Shaping a nanobody against an S4 domain protein

The target, an RNA-binding S4 domain-containing protein from Actinomycetaceae: MDLPEIEVSLPIKLGQFVKLASLAESGAQARELIQDGCIKVNGEEETRRGYQLSAGDVVELDVPGTRLAVRVAAL

The starting nanobody: EVQLVESGGGLVQPGGSLRLSCAASGGRRIGGIVGWFRQAPGKEREFVAAILWYIGRTAYADSVKGRFTISADNSKNTAYLQMNSLKPEDTAVYYCAKKNPGGGYDWGQGTLVTVSS

Predicted starting complex, target first:
Amino acid sequence: MDLPEIEVSLPIKLGQFVKLASLAESGAQARELIQDGCIKVNGEEETRRGYQLSAGDVVELDVPGTRLAVRVAAL
Amino acid sequence: EVQLVESGGGLVQPGGSLRLSCAASGGRRIGGIVGWFRQAPGKEREFVAAILWYIGRTAYADSVKGRFTISADNSKNTAYLQMNSLKPEDTAVYYCAKKNPGGGYDWGQGTLVTVSS
């Protein structure tokens, strides 16, 4: 599966990644998005903004009608 | 668990326009992902549009692209669906929905849109 990748310094928490991926403008907005169940990690809903991502993880926005998914890559 | 109330539905001629509103009751902020869905008589509820509240990224069903616009006004805590170039096929009950954990949504009561001559 060829997903777009975002290269980040690891370790990175989900809240930091959501903001870095421009899904939110601030940490507070990122936390709200995550806690509302709008984010999946590796196909499963993740509601903890402190969840630690690994290289190869797939982060996806859970929106009907489109797929917005990216793979976490190490710098 | 935000309570949503839709308004703005009505009877309109083909080619006309309507703007639907979706507000939260009780002073609760909406935020997150908000969408509009619709259900015509005898059909399943179908996706119409969604918006990422704060950054304004949007998604639309193919059947409404170019005619419908979803927006969010954070100062009024309200989401909108601007519907232009309405067709009889757009006749449905329109529901506002807020994404929740567990794959669910908080749904409004719905507002009827009828497009007819």
């Amino acid at each position: 599966m060829d997903l777009p990748e975002i290269e980040v310094s690891l370790p990175i928490k989900l809240g930091q990644f959501v903001k870095l991926a421009s899904l939110a403008e601030s940490g507070a907005q990122a936390r709200e998005l995550i806690q509302d169940g709008c984010i999946k990690v590796n196909g499963e809903e993740e509601t903890r903004r402190g969840y630690q991502l690994s290289a190869g993880d797939v982060v996806e926005l859970d929106v009907p009608g489109t797929r917005l998914a990216v793979r976490v890559a190490a710098l | 668990e935000v309570q949503l109330v839709e308004s703005g539905g009505g009877l309109v001629q083909p080619g006309g326009s309507l703007r639907l509103s979706c507000a939260a009751s009780g002073g609760r902020r909406i935020g997150g992902i908000v969408g509009w869905f619709r259900q015509a008589p005898g059909k399943e509820r179908e996706f119409v549009a969604a918006i990422l509240w704060y950054i304004g990224r949007t998604a639309y069903a193919d059947s409404v692209k170019g005619r419908f616009t979803i927006s969010a006004d954070n100062s009024k805590n309200t989401a909108y669906l601007q519907m232009n170039s309405l067709k009889p096929e757009d006749t449905a009950v329109y529901y506002c929905a807020k994404k929740n954990p567990g794959g669910g949504y908080d749904w409004g009561q719905g507002t009827l849109v009828t497009v007819s001559s």

The target site combines an acidic helical face (Q29, E32, L33, D36), strand residues (L61, D62, V63, T66, L68), and loops carrying S22 to E25, C38, E45, P64 and G65. Numbering is sequential along each chain, not by an antibody scheme. Nothing here has been made or tested: structures and binding effects alike are predictions. Each mutant is built on the incumbent, the best design so far, and compared with it. Substitutions are always in the binder.

G32->Y/A59->V/G102->Y/Y105->G makes the starting design less likely to bind, by the model. Originally, G32 in CDR1 skims the target helix, A59 in CDR2 rests on target T66, and in CDR3 the G102 backbone hydrogen-bonds to target E45 while Y105 grazes target P64. Tyrosines may crowd the glycine sites, but the mutant cannot be placed reliably.

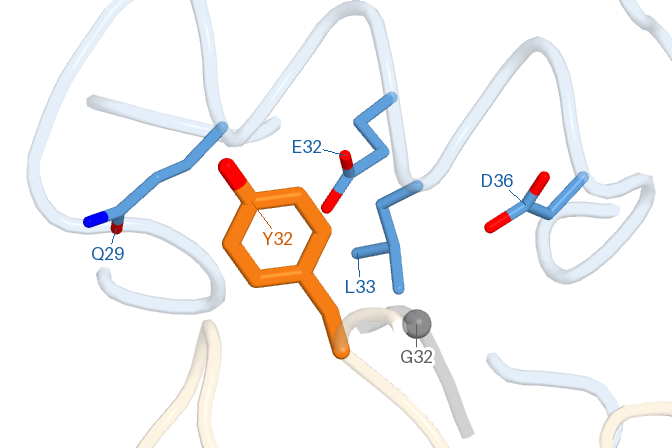
G32->Y laid onto the earlier pose near target E32, L33 and D36, with old side chains gray, new ones orange and target residues blue. In every panel, a dashed line is a polar contact in that particular model; some don't hold up in repeat predictions, and the text doesn't count them.

With A59->F/K99->H/Y105->M, predicted binding becomes far less likely. Binder K99, in CDR3, normally lies against target C38 and forms a salt bridge with D62. Histidine is shorter and mostly neutral, so it may do neither, though the mutant's uncertain placement leaves this open.

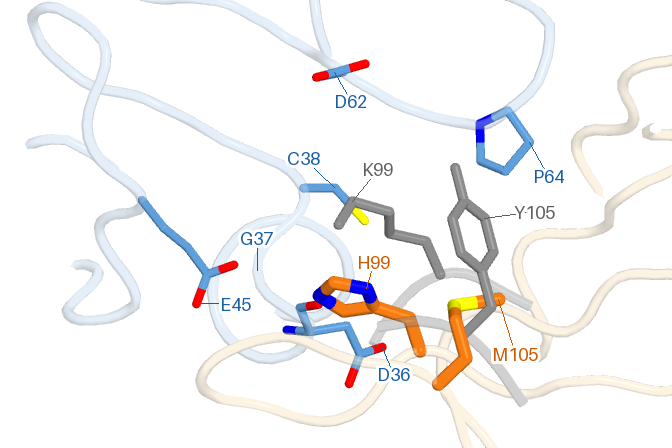
K99->H and Y105->M near target C38, D62 and P64.

G104->R, in CDR3, is more likely to bind, by the model, and becomes the incumbent. Neither residue touches the target steadily, so contacts do not explain the gain. Long-range attraction to the acidic site is one possibility.

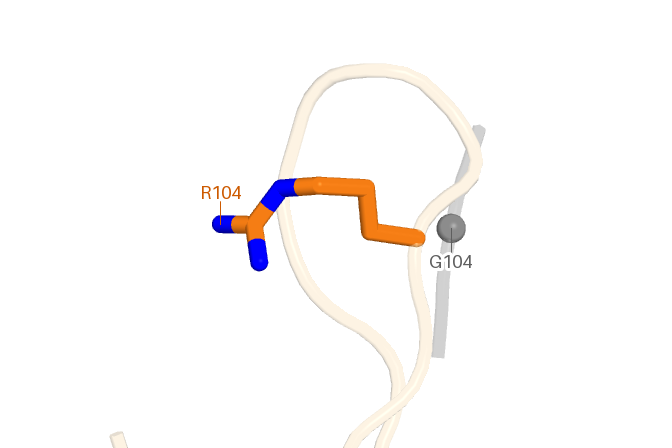
G104->R, with no target residue close enough to draw.

L52->I/I55->G/G56->S/P101->A raises the modelled likelihood of binding, and all four substitutions carry forward. In CDR2, position 52 keeps target L33 and trades L61 for Q29 and V63. Position 55 gives up target L23 and A24, while S56, previously without a partner, hydrogen-bonds to target E25 through backbone and side chain. In CDR3, P101 merely leans on target D36, whereas alanine, which has the amide hydrogen proline lacks, bonds to it backbone to backbone. Binder W53 gains a backbone bond to target Q29, and Y54 loses its bond to target E32. The new hydrogen bonds plausibly help, but no substitution is isolated.

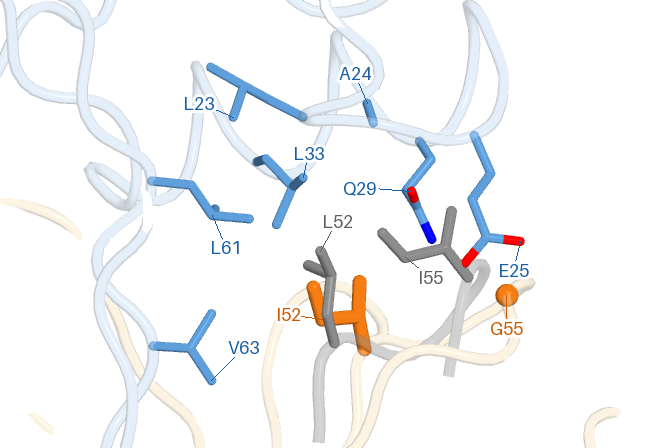
L52->I and I55->G near target L23, A24, E25, Q29 and L33.

The model rates I52->G/K98->Y/A101->G far less likely to bind and finds no dependable arrangement for it. The substitutions remove the side chain touching target Q29, L33 and V63, take away the charge that pairs K98 in CDR3 with target D36, and may loosen the backbone at 101. Any of these could matter.

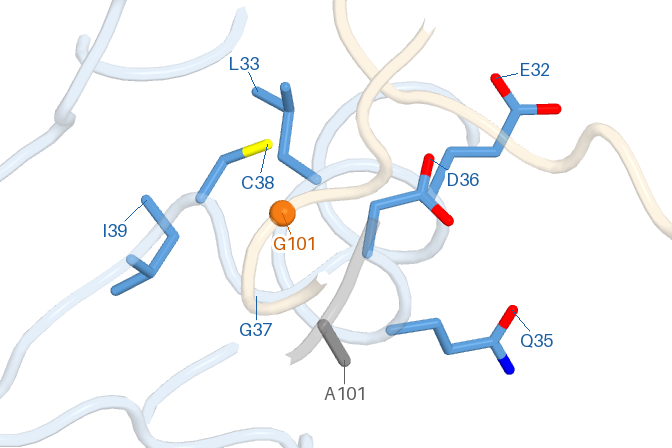
A101->G laid onto the earlier pose near target Q35, D36 and G37.

R28->K/I33->V/V34->L, all in CDR1, is far more likely to bind, by the model, and takes over as incumbent. Positions 28 and 34 have no steady target contact before or after. The smaller V33 keeps target C38 and V63 but lets go of L33. Binder K99 gains target V63 as I52 loses it. These modest shifts do not account for so large a gain, which may reflect how the loop sits.

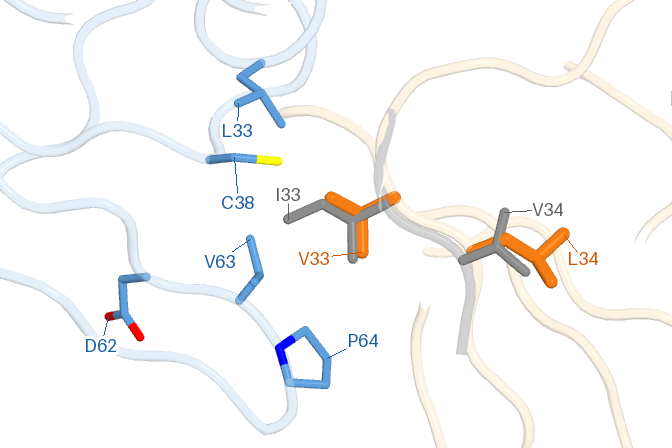
I33->V and V34->L near target L33, C38 and V63.

For R29->W/G32->H/R57->L, the predicted chance of binding falls steeply. In CDR1, R29 loses its salt bridge with target E32, and position 32 swaps a backbone bond to E32 for a hydrogen bond to D36. In CDR2, the incumbent's R57 hydrogen-bonds to the backbone of target S22 and L23, bonds through its own backbone to E25, and lies against L61. Leucine only touches T66. Losing both arginines probably strips polar anchors.

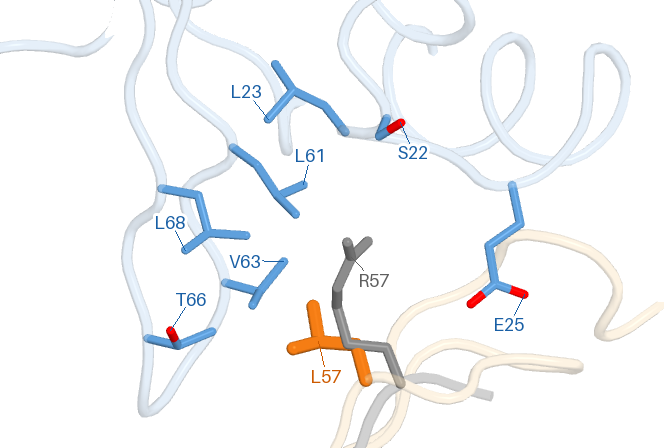
R57->L near target S22, L23, E25, L61 and T66.

G55->S alone is less likely to bind, by the model. Both residues just brush target E25 and Q29, yet the neighbors suffer: binder S56 loses its backbone bond to E25, I52 leaves target L33, and the R29 salt bridge goes. Glycine may permit a CDR2 conformation that serine strains.

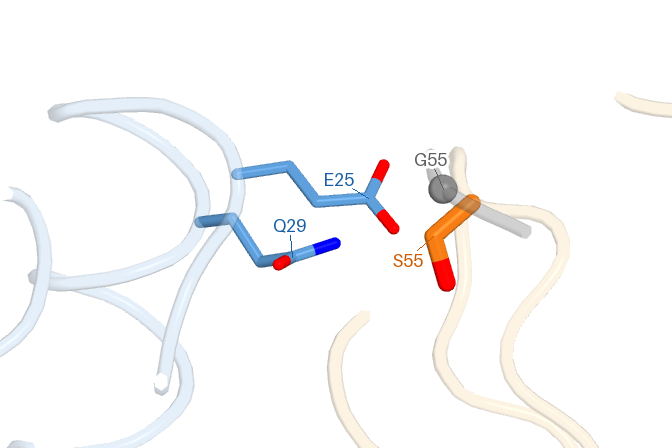
G55->S near target E25 and Q29.

Binding is predicted to be far less likely with A59->P/K99->R/N100->E/G102->N. R99 leaves target V63 but keeps C38, and gains a salt bridge to E45 and bonds to the backbone of G37 and D62. P59 adds target T66 to G65, and N102 retains the backbone bond to E45. However, E100 in CDR3 puts a negative charge beside target D36, and binder R57 loses target E25 and L61. Repulsion and a disturbed CDR2 may outweigh the additions.

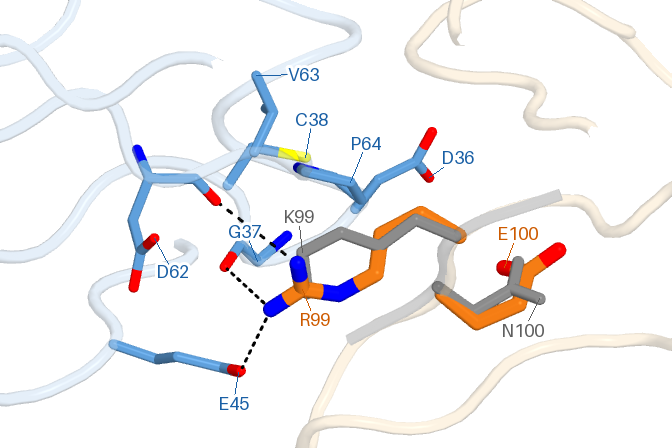
K99->R and N100->E near target D36, G37, C38, E45 and D62.

I52->V/R57->M/K98->S/G102->S comes out far less likely to bind in the model. Methionine cannot make arginine's side-chain bonds to target S22 and L23, and serine cannot replace the charge facing target D36. These are likely costs, though the complex is too uncertain to show new contacts.

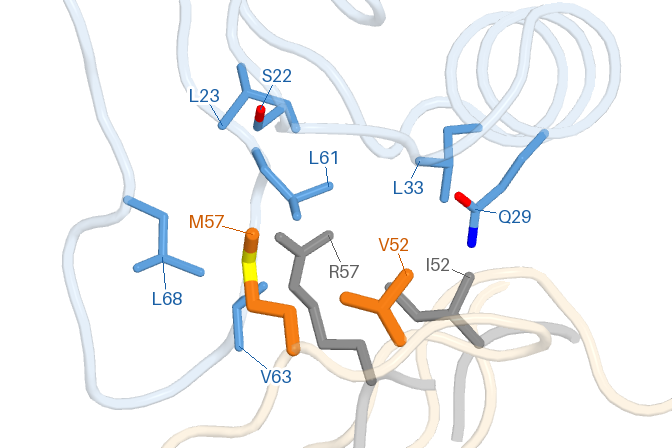
R57->M and I52->V near target S22, L23, Q29, L33 and L61.

I52->V/G55->S/K98->N sharply lowers the modelled likelihood of binding. The binder shifts on the target: V52 leaves Q29 and touches L33, D36, C38 and V63, while S55 skims the helix. N98 has no steady partner, and binder R29 and G32 both lose target E32. The wider contact at 52 apparently cannot make up for the lost polar pairs.

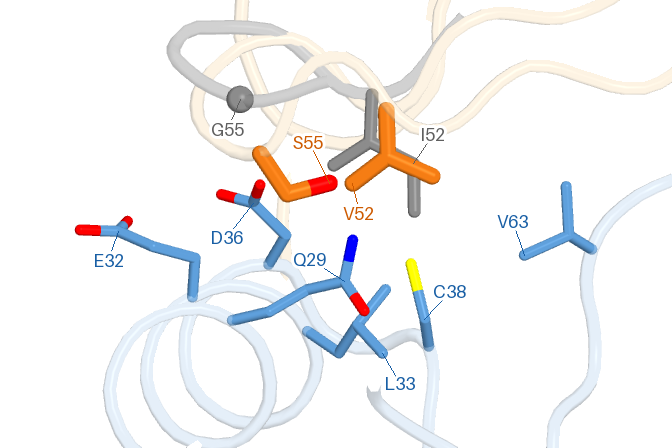
I52->V and G55->S near target Q29, L33, D36 and V63, with the old binder laid onto the new pose.

By the model, R57->Y/N100->H/Y105->F is far less likely to bind. Positions 100 and 105 keep their contacts, a light one with target D36 and a firmer one with P64. Y57 abandons the target's S22 to E25 loop and L61 for V63 and T66, hydrogen-bonding to the latter. That makes position 57 the leading suspect.

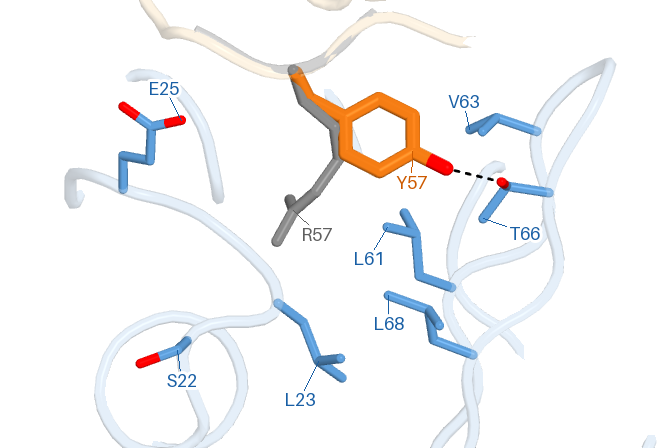
R57->Y near target S22, L23, E25, V63 and T66.

G32->A leaves the design less likely to bind, by the model. Alanine presses against target E32, L33 and D36, and the backbone bond moves from E32 to D36. Meanwhile binder V33 loses target C38, I52 loses L33, and R57 loses E25. Even a methyl group here seems to displace other contacts.

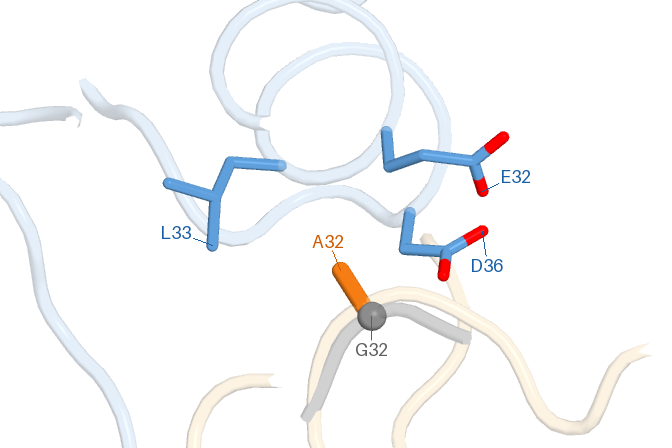
G32->A near target E32, L33 and D36.

The prediction for V33->F/G55->Y/A101->Y/G102->N is a much lower chance of binding. Y101 and N102 preserve the backbone bonds to target D36 and E45. F33 keeps target V63 but trades C38 for P64, and Y55 has no steady contact. Binder K28 gains a salt bridge to target D36, but W53 and S56 lose their backbone bonds to Q29 and E25. The bulky rings may unseat CDR1 and CDR2.

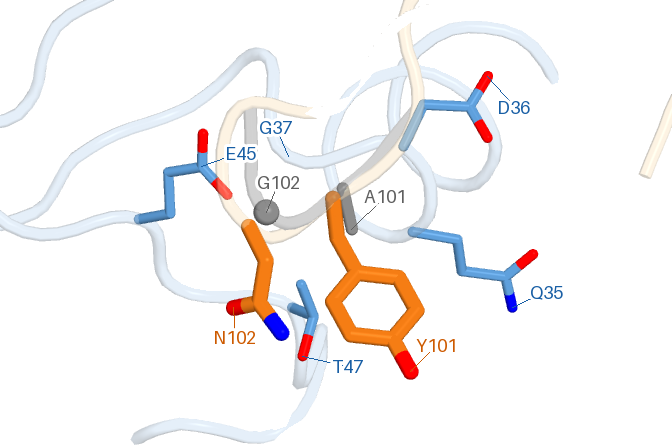
A101->Y and G102->N near target D36, G37 and E45.

I52->Q/A59->Q/K98->H/K99->I is far less likely to bind, by the model, and yields no trustworthy structure. It makes the side chain facing target L33 polar, enlarges the one beside target G65, and removes both CDR3 lysines from an acidic site. Their separate costs are unknown.

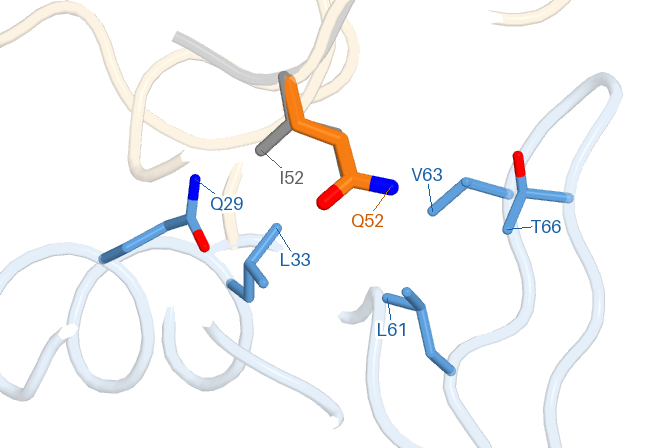
I52->Q laid onto the earlier pose near target Q29, L33 and V63.

R57->F on its own makes modelled binding less likely. Like leucine and tyrosine, phenylalanine goes to target T66, here touching V63 too, and the bonds to S22, L23 and E25 vanish. The salt bridge from binder R29 also breaks. This suggests that nonpolar contact is a poor substitute for arginine's reach and hydrogen bonds.

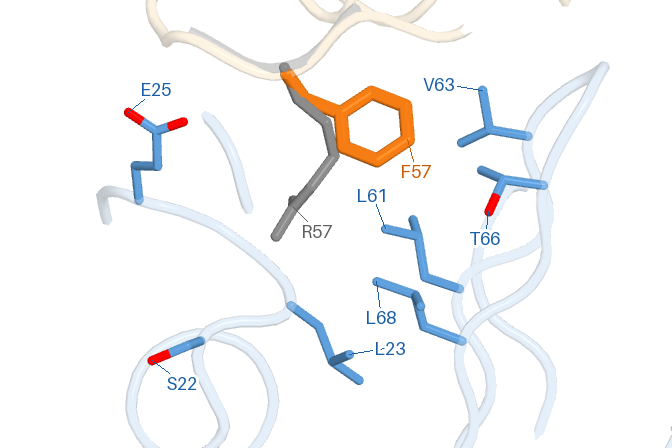
R57->F near target S22, L23, E25, V63 and T66.

The best design is R28->K/I33->V/V34->L/L52->I/I55->G/G56->S/P101->A/G104->R. By the model, it is far more likely to bind than the start, and its interface is predicted with confidence.

Its sequence: EVQLVESGGGLVQPGGSLRLSCAASGGKRIGGVLGWFRQAPGKEREFVAAIIWYGSRTAYADSVKGRFTISADNSKNTAYLQMNSLKPEDTAVYYCAKKNAGGRYDWGQGTLVTVSS

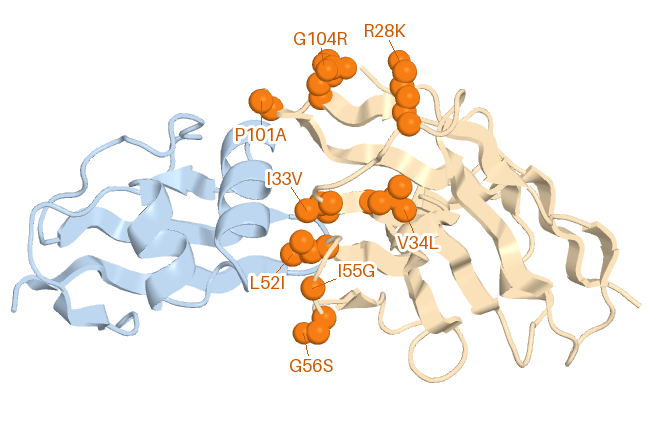
The final complex, with the target pale blue, the binder pale orange and side chains that differ from the start as orange spheres.

For this target, the predictions favor polar anchors around a modest nonpolar patch. Binder R57 and S56 hold the target's S22 to E25 loop, while R29 and K98 pair with target E32 and D36, although neither of those two is varied alone. The backbones of binder G32, W53, A101 and G102 bond to target E32, Q29, D36 and E45, respectively. Binder V33, I52 and K99 supply aliphatic surface for target L33, C38 and V63, and F37, F47 and Y105 cover target P64. Single substitutions support glycine at 32 and 55 and arginine at 57 and 104. The predictions disfavor added bulk at 32 and 55 and nonpolar replacements at 57. Less certainly, they argue against a ring at 33, an acid at 100 beside target D36, and any loss of charge at 98.